The target was a phosphate transport regulator from Gammaproteobacteria.

Target sequence: MAMNNILGLFAHSPLKPLQKHSEKVTECSDLLIPFFQTTFSKNWEQAEEKRLEISQCEREADSLKREIRLKLPRGLFLPIDRTDLLELVTQQDKLANYAKDIAGRMIGRQFWYS

Starting minibinder sequence: SRIHAIIELRRQVPQLLSDYLNGGGGGDISTVERFVEAVKAVHRLIKAFLDDVDDDDDDDEEEAEELEEEAIARLRRARD

In silico complex, binder last:
């Protein structure tokens, strides 16, 4: 079943979904600050809570990316190549995945060297 | 082109923190903060670019250049 709400966004502001994705990716990265604060203070229970927040944020970013890839209209009359827009989304999504992976690696490091 | 410069800046950002963490330097919150500031600077550039395309308003090239210069400066600071 297709999600009709993201197609509606393309009708009003064709690139608005890409902005929403960028906002979510930025949120994932911003969460690294409180995450590392908890690891530096060795508050591992709080660190795990932050890791879970980052992981959920990454899942939301990944969901937005998949919706963009499926629903970005082919016939958009924009001065920007569709392929370039999709490459930007790809690079942004890699950043969200990276934030999640860093948090996971730091928690794994704690289990090994605590 | 502007989109290609933006894509390249975004591609570089994850590598900044990875090099720090792989080098064993995980004890300095200011490095993480500088990384996040670089992420945010590139995000502001992306948002302004996408707004300009959606708005069909292409007369704000000076703002785009300023945002790009800020993003580059933040990336350089994060490398230190």
């Amino acid at each position: 079943m297709a999600m009709n709400n993201i197609l509606g966004l393309f009708a009003h502001s064709p690139l608005k979904p890409l902005q929403k994705h960028s906002e979510k990716v930025t949120e994932c990265s911003d969460l690294l600050i409180p995450f590392f604060q908890t690891t530096f203070s060795k508050n591992w229970e709080q660190a795990e809570e932050k890791r879970l927040e980052i992981s959920q944020c990454e899942r939301e970013a990944d969901s937005l990316k998949r919706e963009i890839r499926l629903k970005l209209p082919r016939g958009l009359f924009l001065p920007i190549d569709r392929t370039d827009l999709l490459e930007l989304v790809t690079q942004q999504d890699k950043l969200a995945n990276y934030a999640k992976d860093i948090a996971g690696r730091m928690i794994g490091r704690q289990f090994w060297y605590s | 082109s502007r989109i290609h410069a933006i894509i390249e800046l975004r591609r570089q950002v994850p590598q900044l923190l990875s090099d720090y963490l792989n080098g064993g330097g995980g004890g300095d919150i200011s490095t993480v903060e500088r990384f996040v500031e670089a992420v945010k600077a590139v995000h502001r550039l992306i948002k302004a670019f996408l707004d300009d395309v959606d708005d069909d308003d292409d007369d704000d090239e000076e703002e785009a250049e300023e945002l790009e210069e800020e993003a580059i400066a933040r990336l350089r600071r994060a490398r230190d």

All structures and binding outcomes were computed predictions, not measurements.

The first variant changed binder isoleucine 3 to leucine, arginine 11 to glutamate and valine 39 to alanine. On the target, the original residues had respectively touched Asp84 and Leu88, paired with Glu87, and met Thr26, Ser29 and Leu95. It ranked far below the starting design. No reliable binding pose emerged, although repulsion from target Glu87 may have contributed.

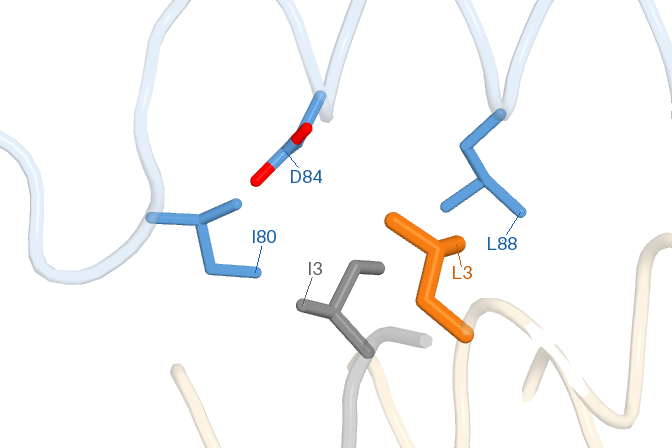
Isoleucine 3 to leucine near target Asp84 and Leu88, with the old side chain gray, the new orange and target residues blue. Each close-up shows one of several predicted models, with close polar atoms joined by dashes; the text goes by what most predictions agree on, which may be fewer bonds.

Isoleucine 3 to leucine was next combined with leucine 17 to alanine and leucine 21 to lysine, replacing first-helix leucines that together covered target Phe36, Tyr98 and Ile102. The variant was greatly inferior by the score. Its placement was uncertain, perhaps because this hydrophobic patch had lost its partners.

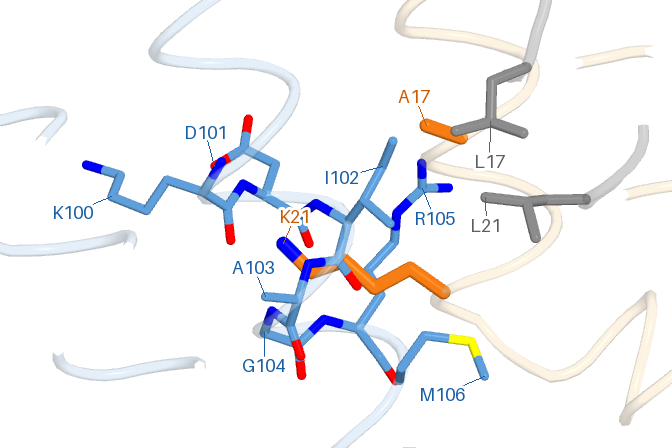
Leucine 21 to lysine and leucine 17 to alanine, overlaid on the earlier pose, near target Ile102 and Arg105.

Isoleucine 6 to methionine, arginine 11 to isoleucine and serine 18 to glycine altered neighbors of target Leu88, Glu87 and Tyr98, respectively. The variant underperformed severely in silico. No dependable complex was available to explain this, though glycine can destabilize a helix.

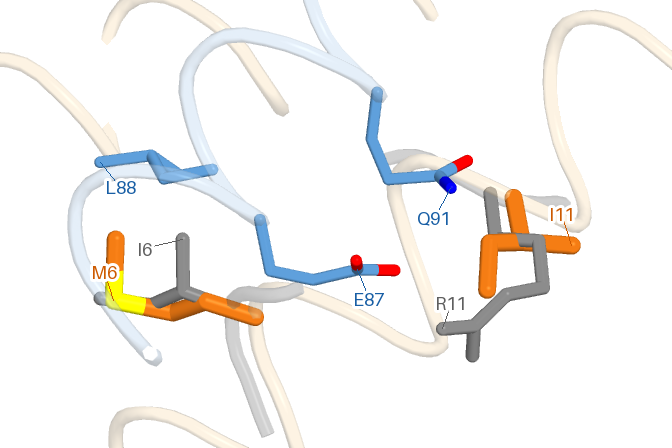
Arginine 11 to isoleucine and isoleucine 6 to methionine near target Glu87 and Leu88.

Leucine 21 to proline, phenylalanine 35 to lysine and phenylalanine 49 to methionine replaced residues lying against target Ile102, Tyr98 and Ile80, respectively. Together they were predicted to diminish binding sharply. The binder could not be placed reliably; a helix distorted by proline and a charge facing nonpolar surface were both plausible causes.

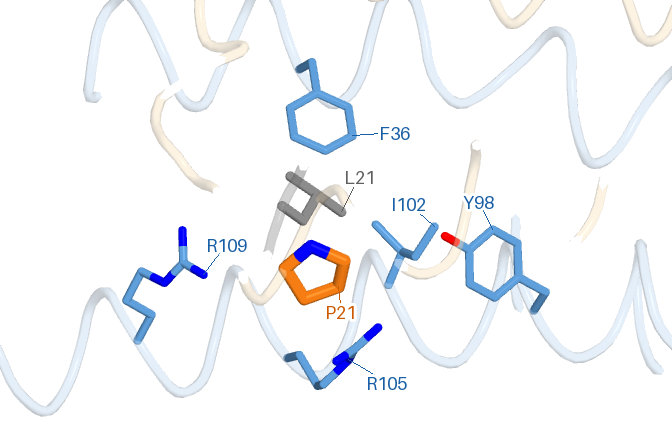
Leucine 21 to proline, overlaid on the earlier pose, near target Phe36 and Ile102.

Arginine 10 to tyrosine, proline 14 to valine and lysine 40 to arginine followed. The arginine had hydrogen-bonded to target Gln92, the proline had touched Leu95 and Tyr98, and the lysine had paired with Asp30. This variant ranked higher and became the working design. The tyrosine lay against target Gln91, Gln92 and Leu95, the valine additionally reached Lys94, and the Asp30 salt bridge persisted. Removing proline may have steadied the first helix, but no edit was tested alone.

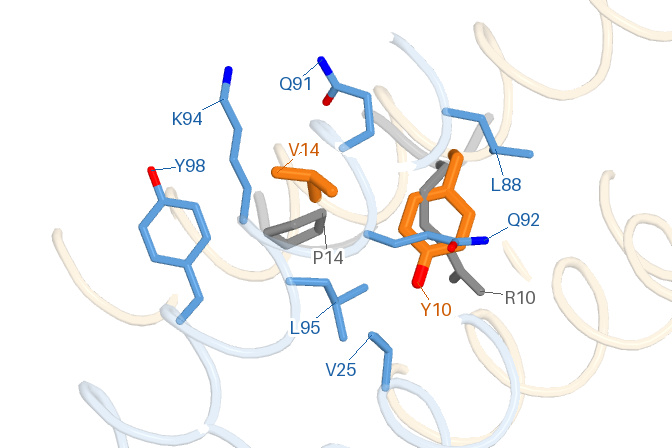
Arginine 10 to tyrosine and proline 14 to valine near target Gln92, Leu95 and Tyr98.

On that background, arginine 11 to alanine and arginine 40 to lysine altered the partners of target Glu87 and Asp30, while histidine 43 to valine replaced a ring against Ser22, Glu23 and Thr26. The result was far inferior by the score. The Asp30 bridge survived, the Glu87 bridge disappeared, and the valine reached only target Ser22. A short, branched side chain probably covered this polar patch poorly.

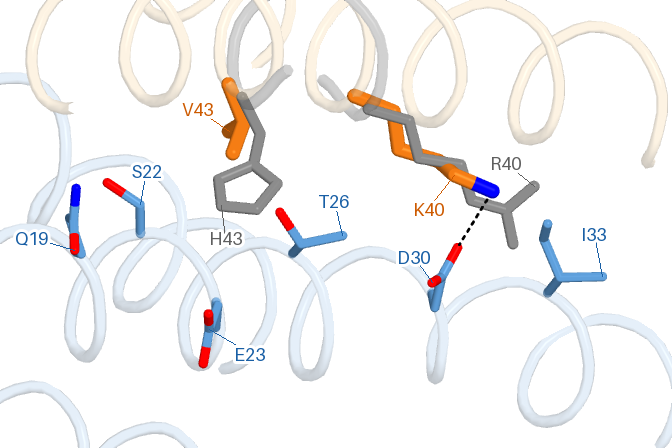
Histidine 43 to valine and arginine 40 to lysine near target Ser22, Thr26 and Asp30.

Glycine 24 to aspartate and glycine 25 to tryptophan changed the binder loop beside target Arg109, and valine 32 to methionine changed a contact with target Leu32, Ile33 and Phe36. The ranking barely moved, and the edits were dropped. Methionine kept the same neighbors, while the new loop residues scarcely engaged the target, apparently adding little.

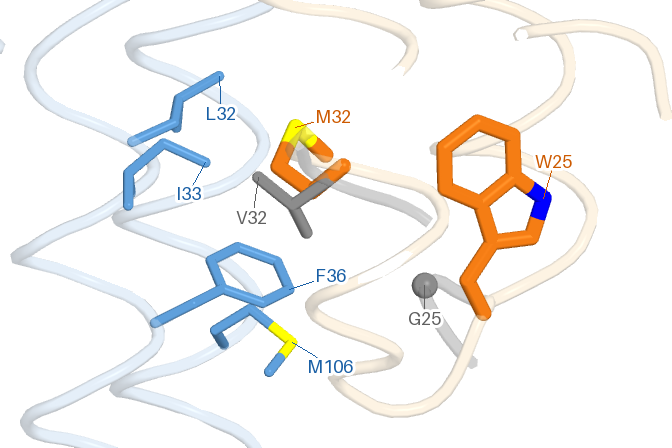
Valine 32 to methionine and glycine 25 to tryptophan with target Leu32, Phe36 and Met106.

Another variant carried arginine 11 to histidine, leucine 21 to aspartate and aspartate 54 to tryptophan. On the target, the arginine had paired with Glu87, the leucine had spanned Tyr98, Asp101, Ile102 and Arg105, and the aspartate had touched Leu15. It underperformed heavily in silico. Binder Asp21 formed a salt bridge with target Arg105 but left Tyr98, and the Glu87 bridge was lost. The new charge pair seemingly could not replace hydrophobic coverage.

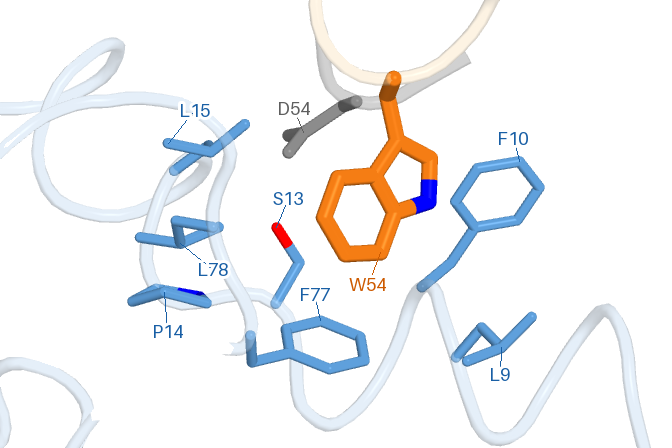
Aspartate 54 to tryptophan near target Ser13 and Leu15.

Serine 18 to alanine, isoleucine 29 to leucine and isoleucine 46 to asparagine altered contacts with target Tyr98, the Phe36 and Phe40 rings, and Leu88, respectively. The combination was predicted to boost binding and was carried into the working design. The asparagine hydrogen-bonded to target Ser22 and Gln92, the leucine added Gln37, and the alanine stayed against Tyr98. Satisfying polar groups and favoring helix formation may both have helped.

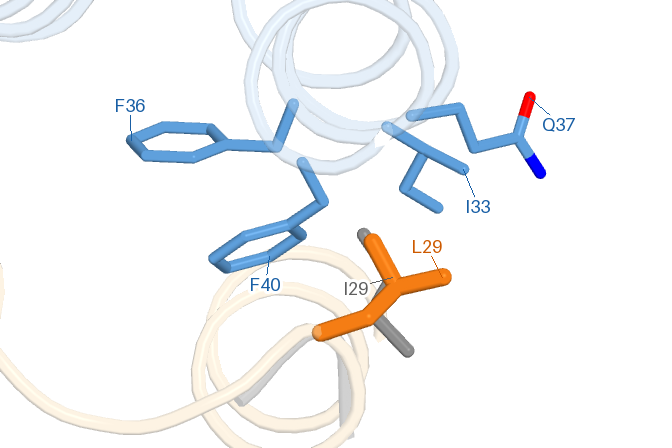
Isoleucine 29 to leucine near target Phe36, Gln37 and Phe40.

Next came isoleucine 3 to arginine, leucine 17 to phenylalanine and glycine 26 to aspartate. The isoleucine had touched target Ile80, Asp84 and Leu85, and the leucine Leu95, Tyr98 and Ile102; the glycine had no stable partner. The variant ranked about level and was not retained. Salt bridges formed to target Asp84 and Arg109, and the phenylalanine reached Leu32, but lost packing around Ile80 may have offset these gains.

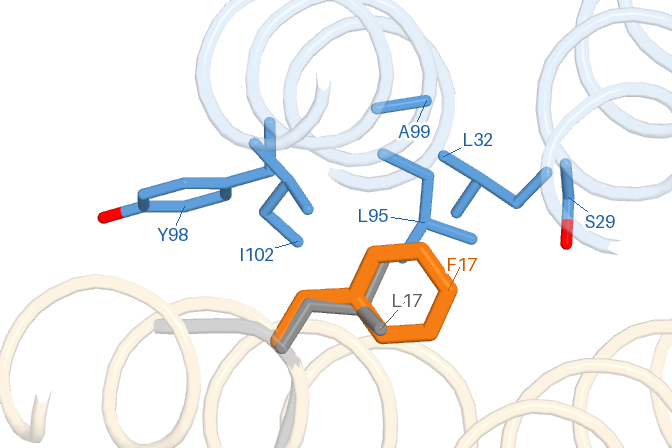
Leucine 17 to phenylalanine near target Leu32, Leu95 and Tyr98.

Leucine 17 to phenylalanine recurred with tyrosine 20 to phenylalanine, beside target Phe36 and Ile102, and aspartate 54 to glutamate, at a position hydrogen-bonded to target Ser13 and Leu15. Predicted binding was essentially unchanged, so the working design stood. Binder Phe17 again reached target Leu32 and binder Phe20 kept its neighbors, suggesting that the hydroxyl was dispensable. The glutamate lost the hydrogen bonds to the target loop.

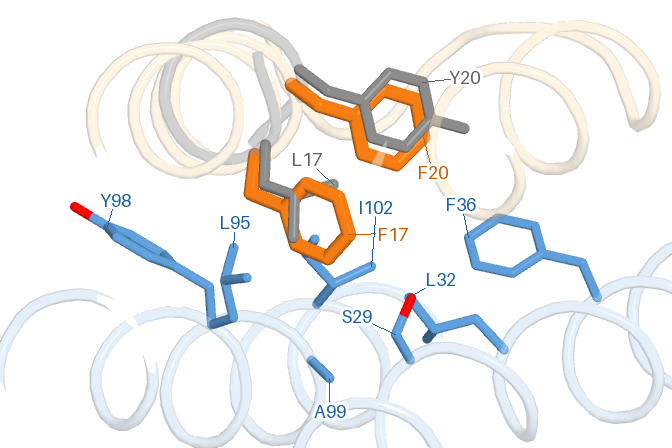
Leucine 17 to phenylalanine and tyrosine 20 to phenylalanine near target Leu32, Phe36 and Ile102.

Isoleucine 7 to alanine, alanine 18 to glycine and leucine 50 to glutamate affected contacts around target Leu88, Tyr98 and Leu15, respectively. The variant was comparable by the score and was set aside. Both smaller residues only grazed the target, while the glutamate still met target Leu15, Leu18 and Gln19. The contacts did not explain why reduced packing cost so little.

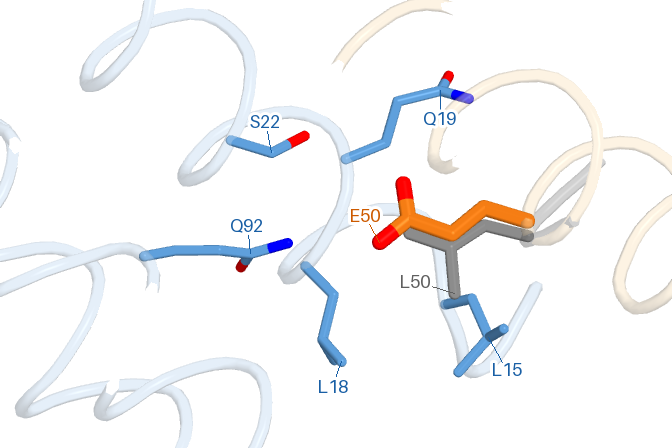
Leucine 50 to glutamate near target Leu15, Leu18 and Gln19.

Arginine 11 to alanine returned alongside histidine 43 to tyrosine and leucine 50 to phenylalanine, at sites facing target Glu87, Thr26 and Leu15, respectively. The variant performed similarly in silico and was not adopted. The tyrosine preserved coverage of target Ser22, Glu23 and Thr26, and the phenylalanine extended to Ile80, Leu85 and Leu88. The Glu87 bridge thus appeared expendable here, casting more suspicion on the earlier valine at binder position 43.

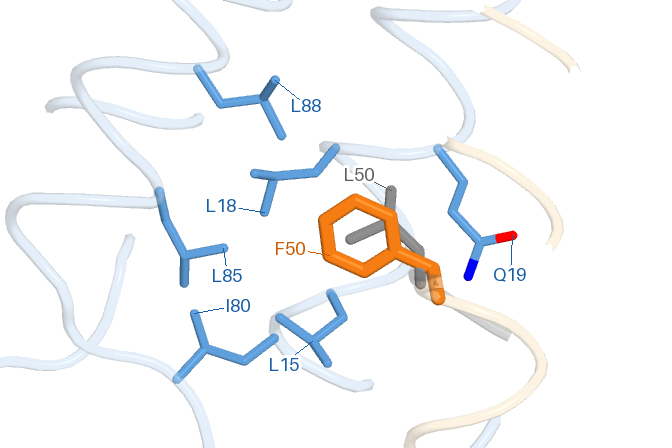
Leucine 50 to phenylalanine near target Leu15, Ile80 and Leu88.

Leucine 17 to isoleucine, leucine 29 to glutamine and leucine 50 to alanine altered packing around target Tyr98, Phe36 and Leu15, respectively. The variant ranked lower. Each replacement kept only that partner and lost the surrounding ones, so thinner hydrophobic coverage was the likely cause.

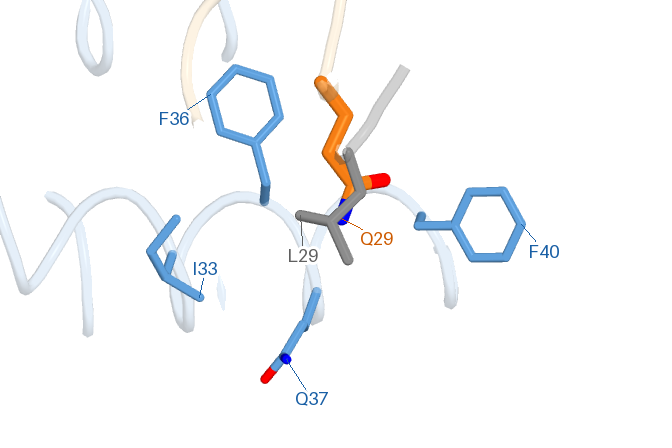
Leucine 29 to glutamine near target Phe36, Gln37 and Phe40.

Isoleucine 3 to methionine, beside target Ile80 and Leu85, accompanied leucine 17 to lysine and leucine 21 to alanine, both over target Tyr98 and Ile102. These edits were predicted to diminish binding. The methionine added target Leu88 and the lysine paired with Asp101, but the alanine made no lasting contact. Withdrawal from target Ile102 probably outweighed the additions.

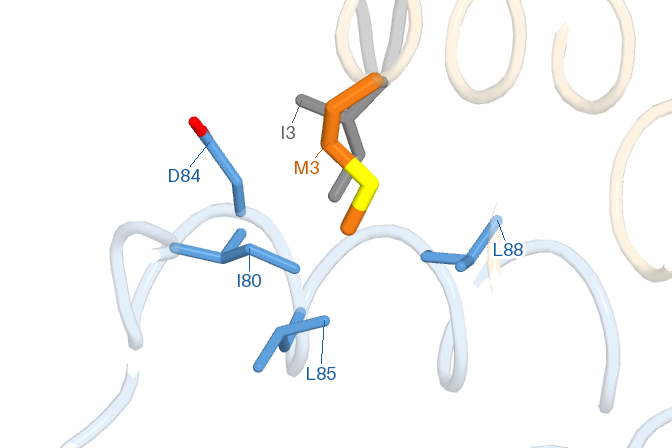
Isoleucine 3 to methionine near target Ile80, Leu85 and Leu88.

Histidine 4 to serine replaced a hydrogen-bond partner of target Asp84, while leucine 17 to tyrosine and tyrosine 20 to phenylalanine altered neighbors of Ile102. The ranking was much the same, leaving the working design in place. The serine disengaged, whereas the new tyrosine kept the leucine's contacts, reached target Leu32 and hydrogen-bonded to Ser29, possibly compensating.

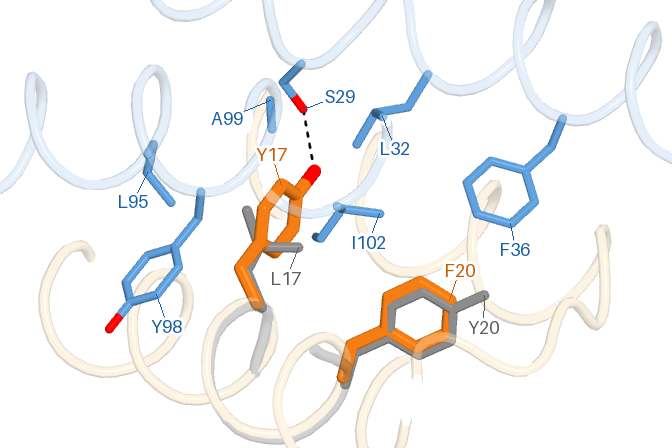
Leucine 17 to tyrosine and tyrosine 20 to phenylalanine near target Ser29, Phe36 and Ile102.

Valine 14 to alanine, leucine 17 to asparagine and leucine 21 to arginine changed a stripe of binder residues that all touched target Tyr98. The variant underperformed in silico. The alanine retained only target Lys94 and the asparagine only Tyr98, while the arginine paired with Asp101 but approached the like-charged Arg105. Lost nonpolar packing, perhaps with repulsion, was the probable reason.

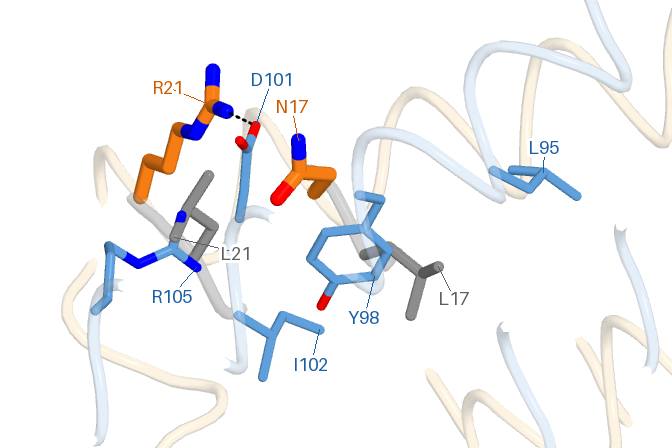
Leucine 21 to arginine and leucine 17 to asparagine near target Tyr98, Asp101 and Arg105.

The best design overall combined arginine 10 to tyrosine, proline 14 to valine, serine 18 to alanine, isoleucine 29 to leucine, lysine 40 to arginine and isoleucine 46 to asparagine. It ranked above the start and had a confidently predicted interface.

Final sequence: SRIHAIIELYRQVVQLLADYLNGGGGGDLSTVERFVEAVRAVHRLNKAFLDDVDDDDDDDEEEAEELEEEAIARLRRARD

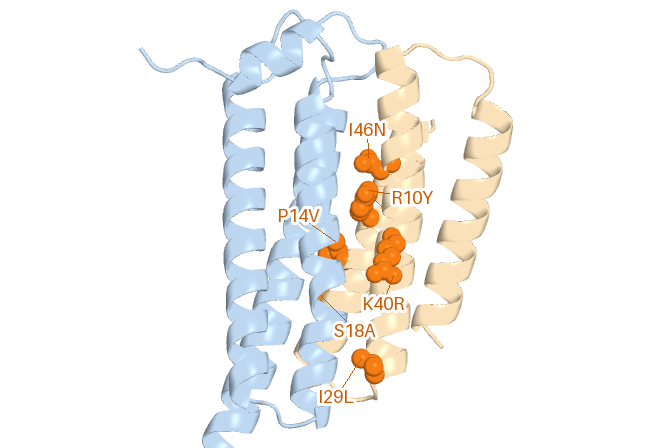
The final complex, with the target pale blue, the binder pale orange and side chains differing from the start as orange spheres.

The predictions favored a hydrophobic binder face over target Phe36, Phe40, Leu95, Tyr98 and Ile102, supplied by binder Val14, Leu17, Tyr20, Leu21 and Leu29, with aromatic rings also tolerated at position 17. Toward the polar surface around target Ser22 and Gln92, they favored binder Tyr10, a hydrogen-bonding Asn46 and a histidine or tyrosine ring at position 43. A positive residue at binder position 40 complemented target Asp30, while position 50 accepted varied side chains larger than alanine. Because edits came in groups, these preferences remained inferences. The predictions argued against small or charged residues at binder positions 17 and 21, proline within the first helix, valine at position 43, and trading hydrophobic coverage for extra salt bridges.